Designing a minibinder against D,D-heptose 1,7-bisphosphate phosphatase

The target, bacterial D,D-heptose 1,7-bisphosphate phosphatase: MEKAIFLDRDGIINKLVFNPKTNEYESPHEPKDLELIPNVLDSIKKLEDSGYYLFVVSNQPSFAKEKTTLEKIKEIHKKLQKQIKDYGINIKEYYYCYHHPEGVTSEYSCECDCRKPKPFFLNKAKDDYDLDLTKSWMIGDQDSDIECGNSVGVKTIMILNEHSGKKRGRSYPNCSVNNLLESVNLILNNKQ

The starting binder: MTDEEIAEEAMRRVRELARAGGSVEELKRLDRELKEYMKEVELGPFELHQLYMVARRAIKAARR

Here is the predicted structure of the unmutated complex.
């Protein structure tokens, strides 16, 4: 069985973007707003080089909430994927949930089994890639990421992103660190 | 064929198996095969999500 790292996208790989209309830090809504966190690709590459399969698992409700268009959401993903591929990183799957309970369209405005903290995508990756979840990690910056990983026995790391603090405090991560490089060091230092 | 047409055909095949009384395991197998095909032809995560929604709904119905 293979071992995996499940990565949240926004606030872990790319920066959160301040929206003055909502007064909140959010995912990018336009391709020009996509900016990778400094040195993040080097950290992700170290995890791959150490024998981990890499997955991205992200809630992407911006279209359902009318904050952007499907075309822009697809363009943001293509821009991200190109930068990751150009760095020599092979992400096995990008699992995005496009639903939100408060969305506008009927297809995307319902409750969905794929939205974190529900663990559907972790279970799907396990089945599709023959993963040992007990040797796997989930890395995110919100309680929903930690709850998702914990629910299926994946080890969890909370990244204490300065802009997501309102979305933490009710989960029980295995570890908390300040950035992705610190999680890499924790994972690779044989602290089993 | 366009990316949308490929994705719609994949979703149609899952729906057809479900209507024919396909078992949970048969539906999971078809979902994996179509997903691998869609990655081979470089369809993105939005189209894969659409297939997954159709397959998940079919699997839930088959468990009843």
């Amino acid at each position: 069985m293979e071992k995996a790292i499940f990565l949240d996208r926004d606030g872990i790989i790319n920066k959160l973007v301040f929206n003055p209309k909502t007064n909140e830090y959010e995912s990018p809504h336009e391709p020009k707003d996509l900016e990778l966190i400094p040195n993040v690709l080097d950290s992700i590459k170290k995890l791959e080089d150490s024998g981990y399969y890499l997955f991205v698992v992200s809630n992407q409700p911006s279209f359902a909430k009318e904050k952007t268009t499907l075309e822009k959401i697809k363009e943001i993903h293509k821009k991200l994927q190109k930068q990751i591929k150009d760095y020599g990183i092979n992400i096995k799957e990008y699992y995005y949930c496009y639903h939100h309970p408060e969305g506008v369209t009927s297809e995307y405005s319902c409750e969905c089994d794929c939205r974190k903290p529900k663990p559907f995508f972790l279970n799907k990756a396990k089945d599709d890639y023959d993963l040992d979840l007990t040797k796997s990690w989930m890395i995110g910056d919100q309680d929903s990421d930690i709850e998702c990983g914990n629910s299926v026995g994946v080890k969890t790391i909370m990244i204490l992103n300065e802009h997501s603090g309102k979305k933490r405090g009710r989960s029980y991560p295995n570890c908390s660190v300040n950035n992705l490089l610190e999680s890499v060091n924790l994972i690779l230092n044989n602290k089993q | 064929m366009t990316d949308e047409e490929i994705a719609e055909e994949a979703m149609r095949r899952v729906r057809e198996l479900a209507r024919a009384g396909g078992s949970v395991e048969e539906l999971k197998r078809l979902d994996r095969e179509l997903k691998e095909y869609m990655k081979e032809v470089e369809l993105g995560p939005f189209e894969l999500h659409q297939l997954y929604m159709v397959a998940r709904r079919a699997i839930k119905a088959a468990r009843r």

All structures and binding outcomes here are computed predictions, and none has been measured.

1. Q: What happens when the binder's third helix takes p.Phe46Met, p.Glu47Met, p.Tyr52Trp and p.Arg56Ile together?

A: The design ranks worse and is set aside. The original Phe46 and Tyr52 lie against the target, while Glu47 and Arg56 form salt bridges with target Lys74 and Asp113. The variant cannot be placed reliably, and no single substitution can be blamed.

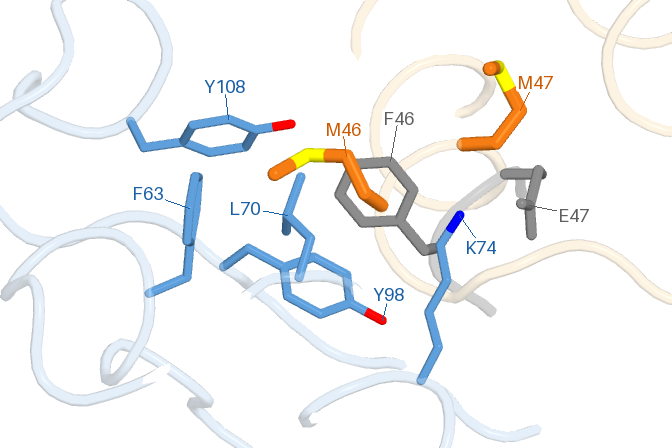
Substitutions p.Phe46Met and p.Glu47Met overlaid on the earlier pose near Leu70, Lys74 and Tyr98, with old side chains gray, new ones orange and target residues blue. These views use one predicted model apiece and draw its polar contacts as dashes; the text follows the consensus of the predictions, so the two can differ.

2. Q: How does p.Tyr52Met fare alone?

A: Computed binding goes up sharply, making this the best design so far. Tyr52 touches target Cys114 and Phe120, whereas Met52 reaches Phe120, Phe121 and Lys124. A flexible, nonpolar chain probably fits this aromatic patch better than a rigid ring, even though binder Lys60 loses its salt bridge to target Asp113.

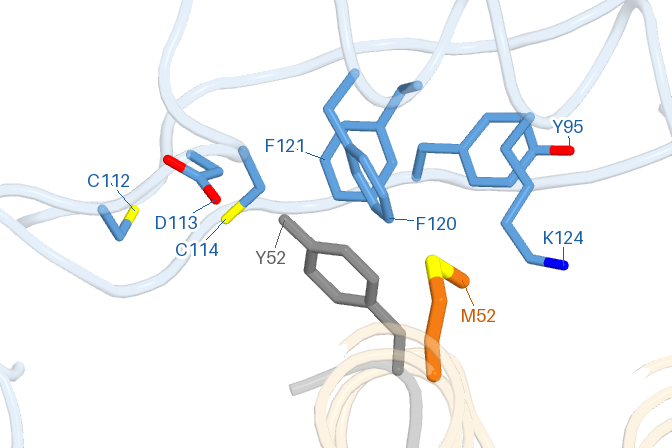
Substitution p.Tyr52Met near target Cys114, Phe120, Phe121 and Lys124.

3. Q: What does a charge reversal, p.Glu47Arg, do?

A: It is predicted to be strongly deleterious. Binder Glu47 pairs with target Lys74, and arginine would bring like charges together, which may explain why no dependable binding arrangement emerges.

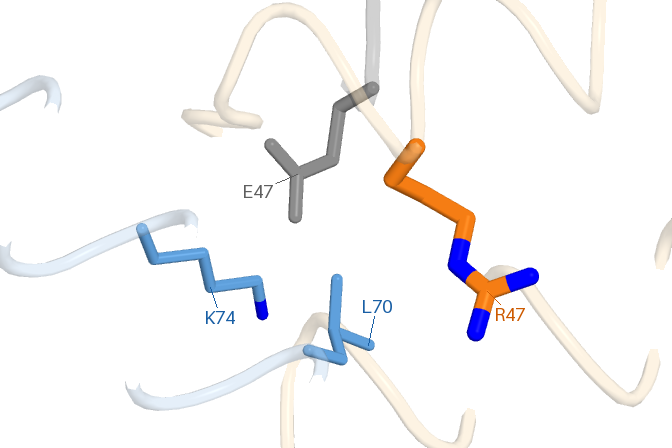
Substitution p.Glu47Arg near target Leu70 and Lys74.

4. Q: What about p.Asp31Gln and p.Arg32His in the second helix, with p.Phe46Leu and p.Arg56Tyr in the third?

A: The combination ranks worse. Gln31 only grazes target Lys124, where Asp31 has a salt bridge, and Tyr56 trades the salt bridge with target Asp113 for a hydrogen bond. Leu46 keeps the phenylalanine's contacts, neither residue at 32 makes steady contact, and binder Asp3 gains a salt bridge to target Lys74. The lost charge pairs may matter, but their effects are not isolated.

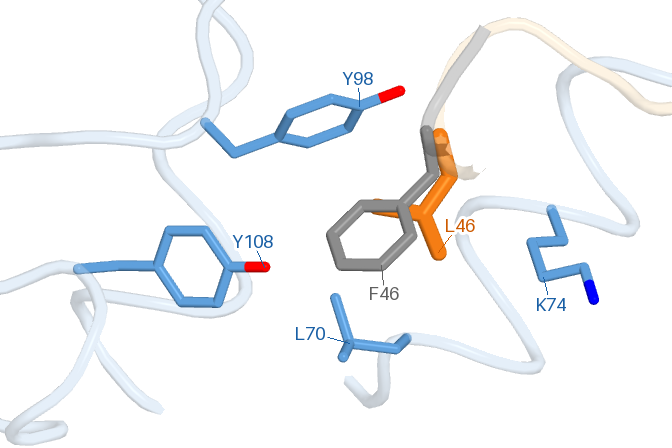
Substitution p.Phe46Leu near target Leu70, Lys74, Tyr98 and Tyr108.

5. Q: What is the effect of p.Phe46Met by itself?

A: Computed binding goes down. Methionine keeps the contacts with target Leu70, Lys74 and Tyr98, including the backbone hydrogen bond to Tyr98, and adds Ile73. However, the binder shifts, and its Lys35 loses salt bridges to target Glu93 and Asp128. The rigid ring may help hold the binder in position.

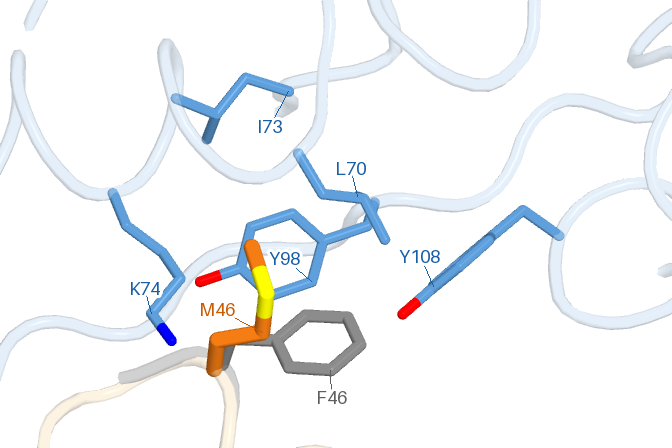
Substitution p.Phe46Met near target Leu70, Ile73, Lys74 and Tyr98.

6. Q: How does p.Glu47Asp, which keeps the charge, compare?

A: It ranks far worse, and its placement on the target is uncertain. Aspartate is one carbon shorter than glutamate and less suited to helices, so the salt bridge to target Lys74 may depend on reach and helix shape as well as charge.

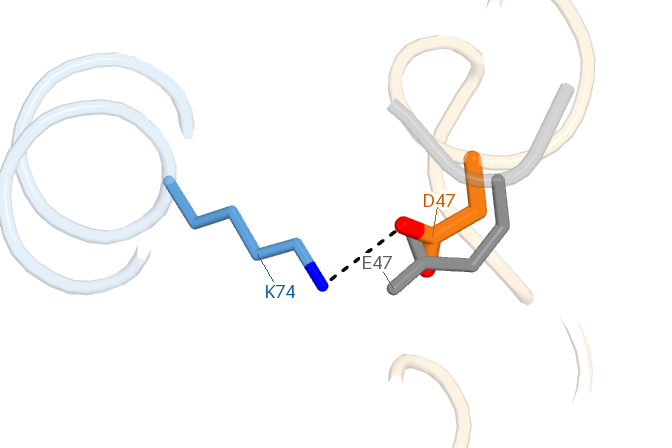
Substitution p.Glu47Asp near target Lys74.

7. Q: What follows from p.His49Lys in the third helix?

A: Computed binding falls steeply. His49 rests against target Tyr98, while the lysine variant yields no trustworthy complex. A plausible reason is the cost of burying a charge in largely aromatic surroundings.

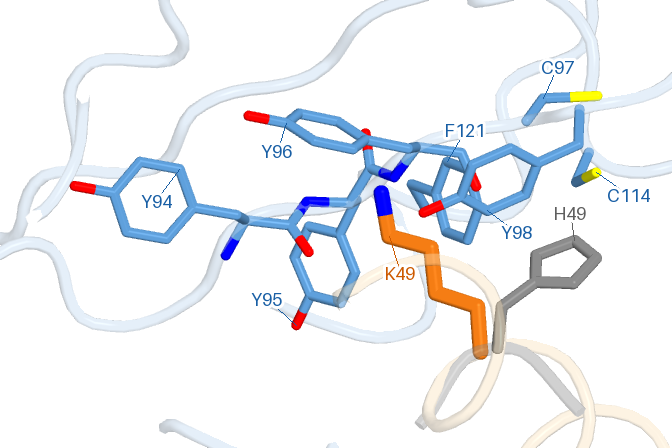
Substitution p.His49Lys overlaid on the earlier pose near target Tyr96, Cys97, Tyr98 and Phe121.

8. Q: And p.Pro45Lys, early in the same helix?

A: This is predicted to be highly deleterious. Pro45 nestles against target His77, Tyr94 and Tyr96, and with lysine the binder finds no convincing position. Proline's compact ring probably both suits these aromatic neighbours and helps start the helix.

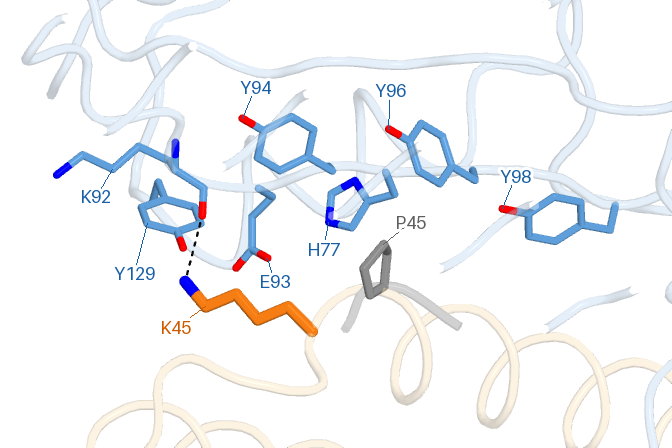
Substitution p.Pro45Lys near target His77, Tyr94 and Tyr96.

9. Q: What does p.Arg32Lys do in the second helix?

A: It is predicted to be neutral, and Arg32 stays. Neither side chain touches the target consistently here, so exchanging one positive residue for another probably alters little.

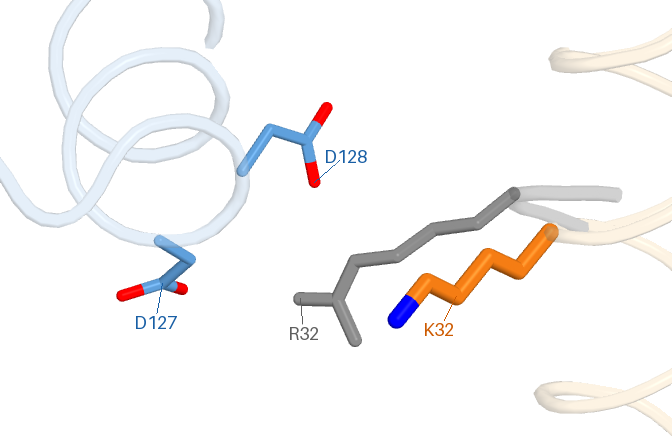
Substitution p.Arg32Lys near target Asp127 and Asp128.

10. Q: What about lengthening the neighbouring acid with p.Asp31Glu?

A: The design ranks better and becomes the best design so far. Both acids form a salt bridge with target Lys124. With glutamate, binder Met53 gains contact with target Phe120, and binder Lys35 no longer sits near the like-charged Lys124. The extra reach may let the binder settle more comfortably.

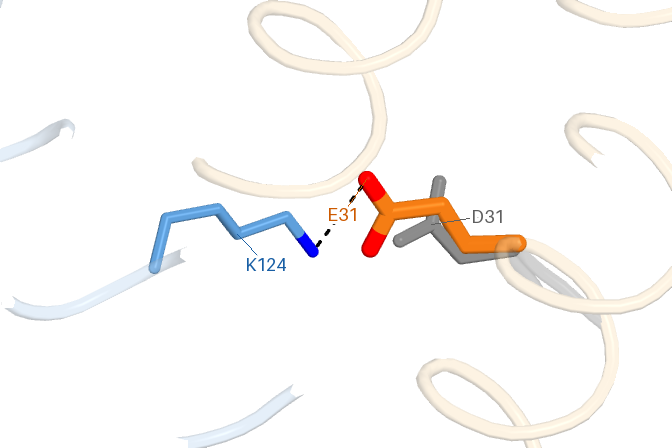
Substitution p.Asp31Glu near target Lys124.

11. Q: How does p.Arg56Asn fare in the third helix?

A: It is predicted to be beneficial and is carried forward. Asparagine replaces the salt bridge to target Asp113 with a hydrogen bond and still touches Phe120, while binder Met53 gains contact with target His99. A smaller polar group may let the helix sit closer.

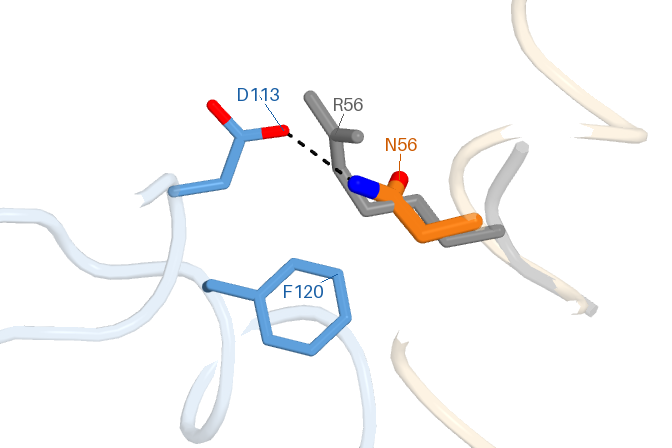
Substitution p.Arg56Asn near target Asp113 and Phe120.

12. Q: What comes of combining p.Arg12Glu, p.Lys35Leu, p.His49Phe and p.Arg64Gln?

A: Computed binding goes up, and all four enter the best design so far. His49 touches target Tyr98 and His99, and Phe49 extends this to Cys97, Tyr108 and Cys114. Leu35 gives up salt bridges to target Glu93 and Asp128 and just brushes Lys124. Binder Lys39 gains contact with target Glu93 but loses a hydrogen bond to the Lys92 backbone. Positions 12, in the first helix, and 64, at the tail, make no lasting contact. Broader packing at 49 could explain the gain, but no substitution can be credited alone.

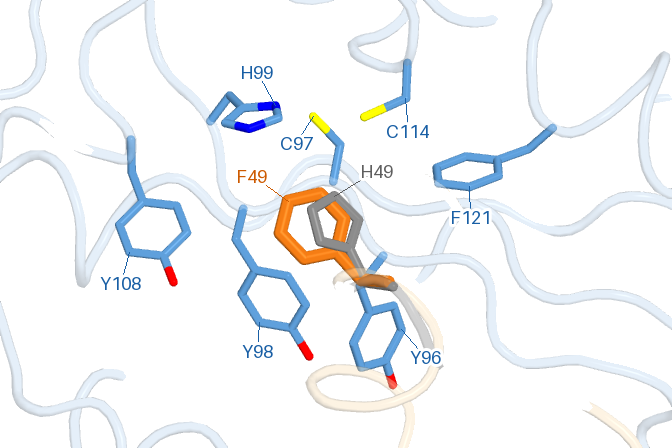
Substitution p.His49Phe near target Cys97, Tyr98, His99, Tyr108 and Cys114.

13. Q: What happens with a small polar side chain, p.Phe46Ser?

A: The design ranks much worse. Phe46 spans target Leu70, Lys74, Tyr98 and Tyr108, but serine touches only Tyr98 and lacks the backbone hydrogen bond. Binder Lys39 also loses its packing against target Glu93 and its hydrogen bond to Tyr129, suggesting that the loss of the ring is felt across the interface.

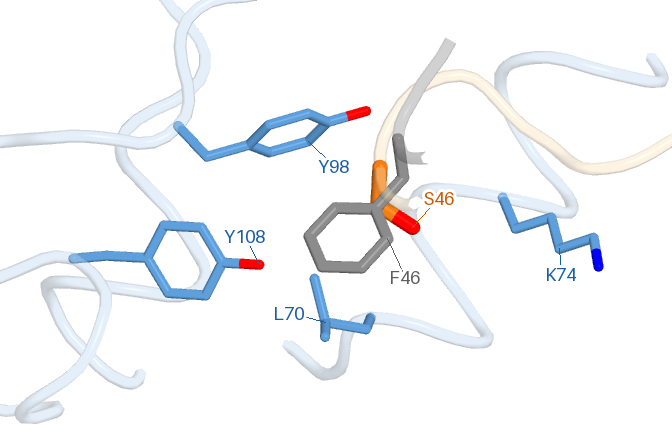
Substitution p.Phe46Ser near target Leu70, Lys74, Tyr98 and Tyr108.

14. Q: What does p.Gln50Leu do, one helical turn along?

A: Computed binding is essentially unchanged, so Gln50 remains. Glutamine only skims target Tyr108, while leucine lies against it. The contacts do not explain why this added packing brings no gain.

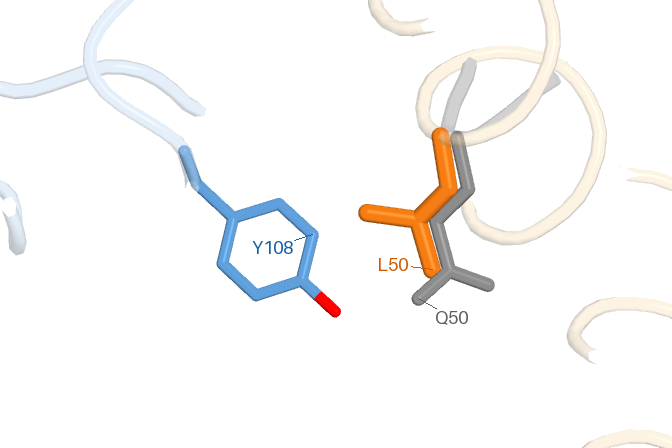
Substitution p.Gln50Leu near target Tyr108.

15. Q: How does an amide, p.Phe46Asn, compare with the ring?

A: It is predicted to be severely deleterious. Asn46 keeps the Tyr98 contact and backbone bond and forms a hydrogen bond with target Tyr108, but loses Leu70 and Lys74. Binder Pro45 leaves target Tyr94, while binder Asp3 pairs with Lys74. The new polar bonds apparently cannot replace the ring's broad nonpolar surface.

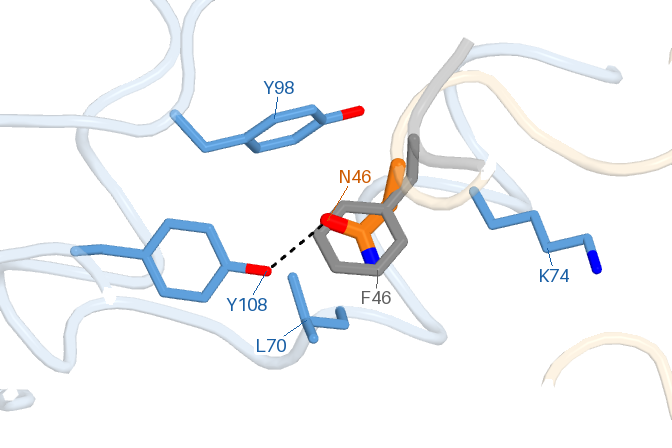
Substitution p.Phe46Asn near target Leu70, Lys74, Tyr98 and Tyr108.

16. Q: What is the effect of p.Phe49Leu?

A: The design ranks about the same, and Phe49 is kept. Leucine retains target Tyr98 and Cys114 and gains Phe121, but loses Cys97, His99 and Tyr108. Binder Pro45 and Met53 also lose contact with target Tyr94 and His99, respectively. This site seems to accept nonpolar bulk with or without a ring.

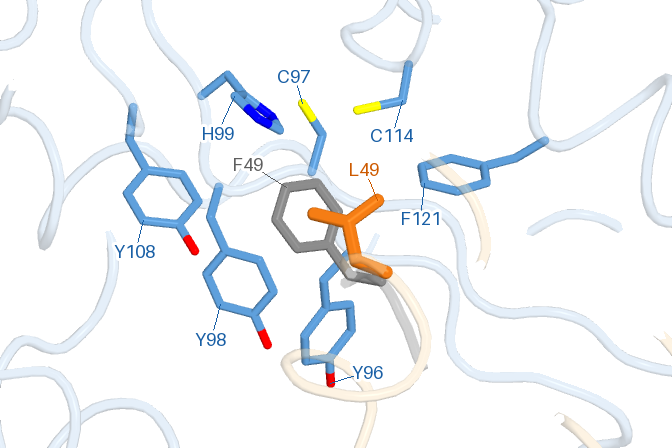
Substitution p.Phe49Leu near target Tyr98, His99, Cys114 and Phe121.

The best design overall comes from round 12 and ranks far better than the start. It carries p.Arg12Glu, p.Asp31Glu, p.Lys35Leu, p.His49Phe, p.Tyr52Met, p.Arg56Asn and p.Arg64Gln.

Its sequence: MTDEEIAEEAMERVRELARAGGSVEELKRLERELLEYMKEVELGPFELFQLMMVANRAIKAARQ

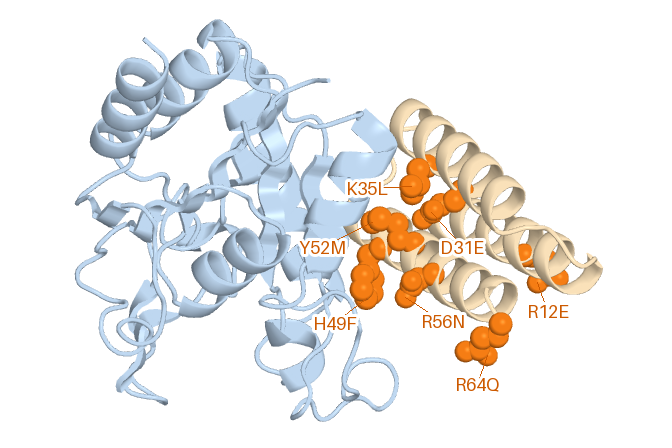
The final complex, with the target pale blue, the binder pale orange and side chains that differ from the start as orange spheres.

What does this target want from a binder? The predictions favor a largely nonpolar face on the third helix. Binder Pro45 meets target His77, Tyr94 and Tyr96, and Phe46 spans Leu70, Lys74, Tyr98 and Tyr108. Phenylalanine or leucine serves at 49, beside target Tyr98 and Cys114. Methionine at 52, near target Phe121, gives the only large predicted gain, and the untested Met53 covers His99, Cys114 and Phe120.

Around this face, the predictions favor glutamate over aspartate at binder positions 31 and 47, facing target Lys124 and Lys74, and asparagine over arginine at 56, facing Asp113. In the final model, binder Arg32, Lys39 and Lys60 also pair with target Asp128, Glu93 and Asp113, respectively, though their value is not established. The predictions argue against lysine at 45 or 49, against arginine or aspartate at 47, and against replacing Phe46, especially with a small polar residue.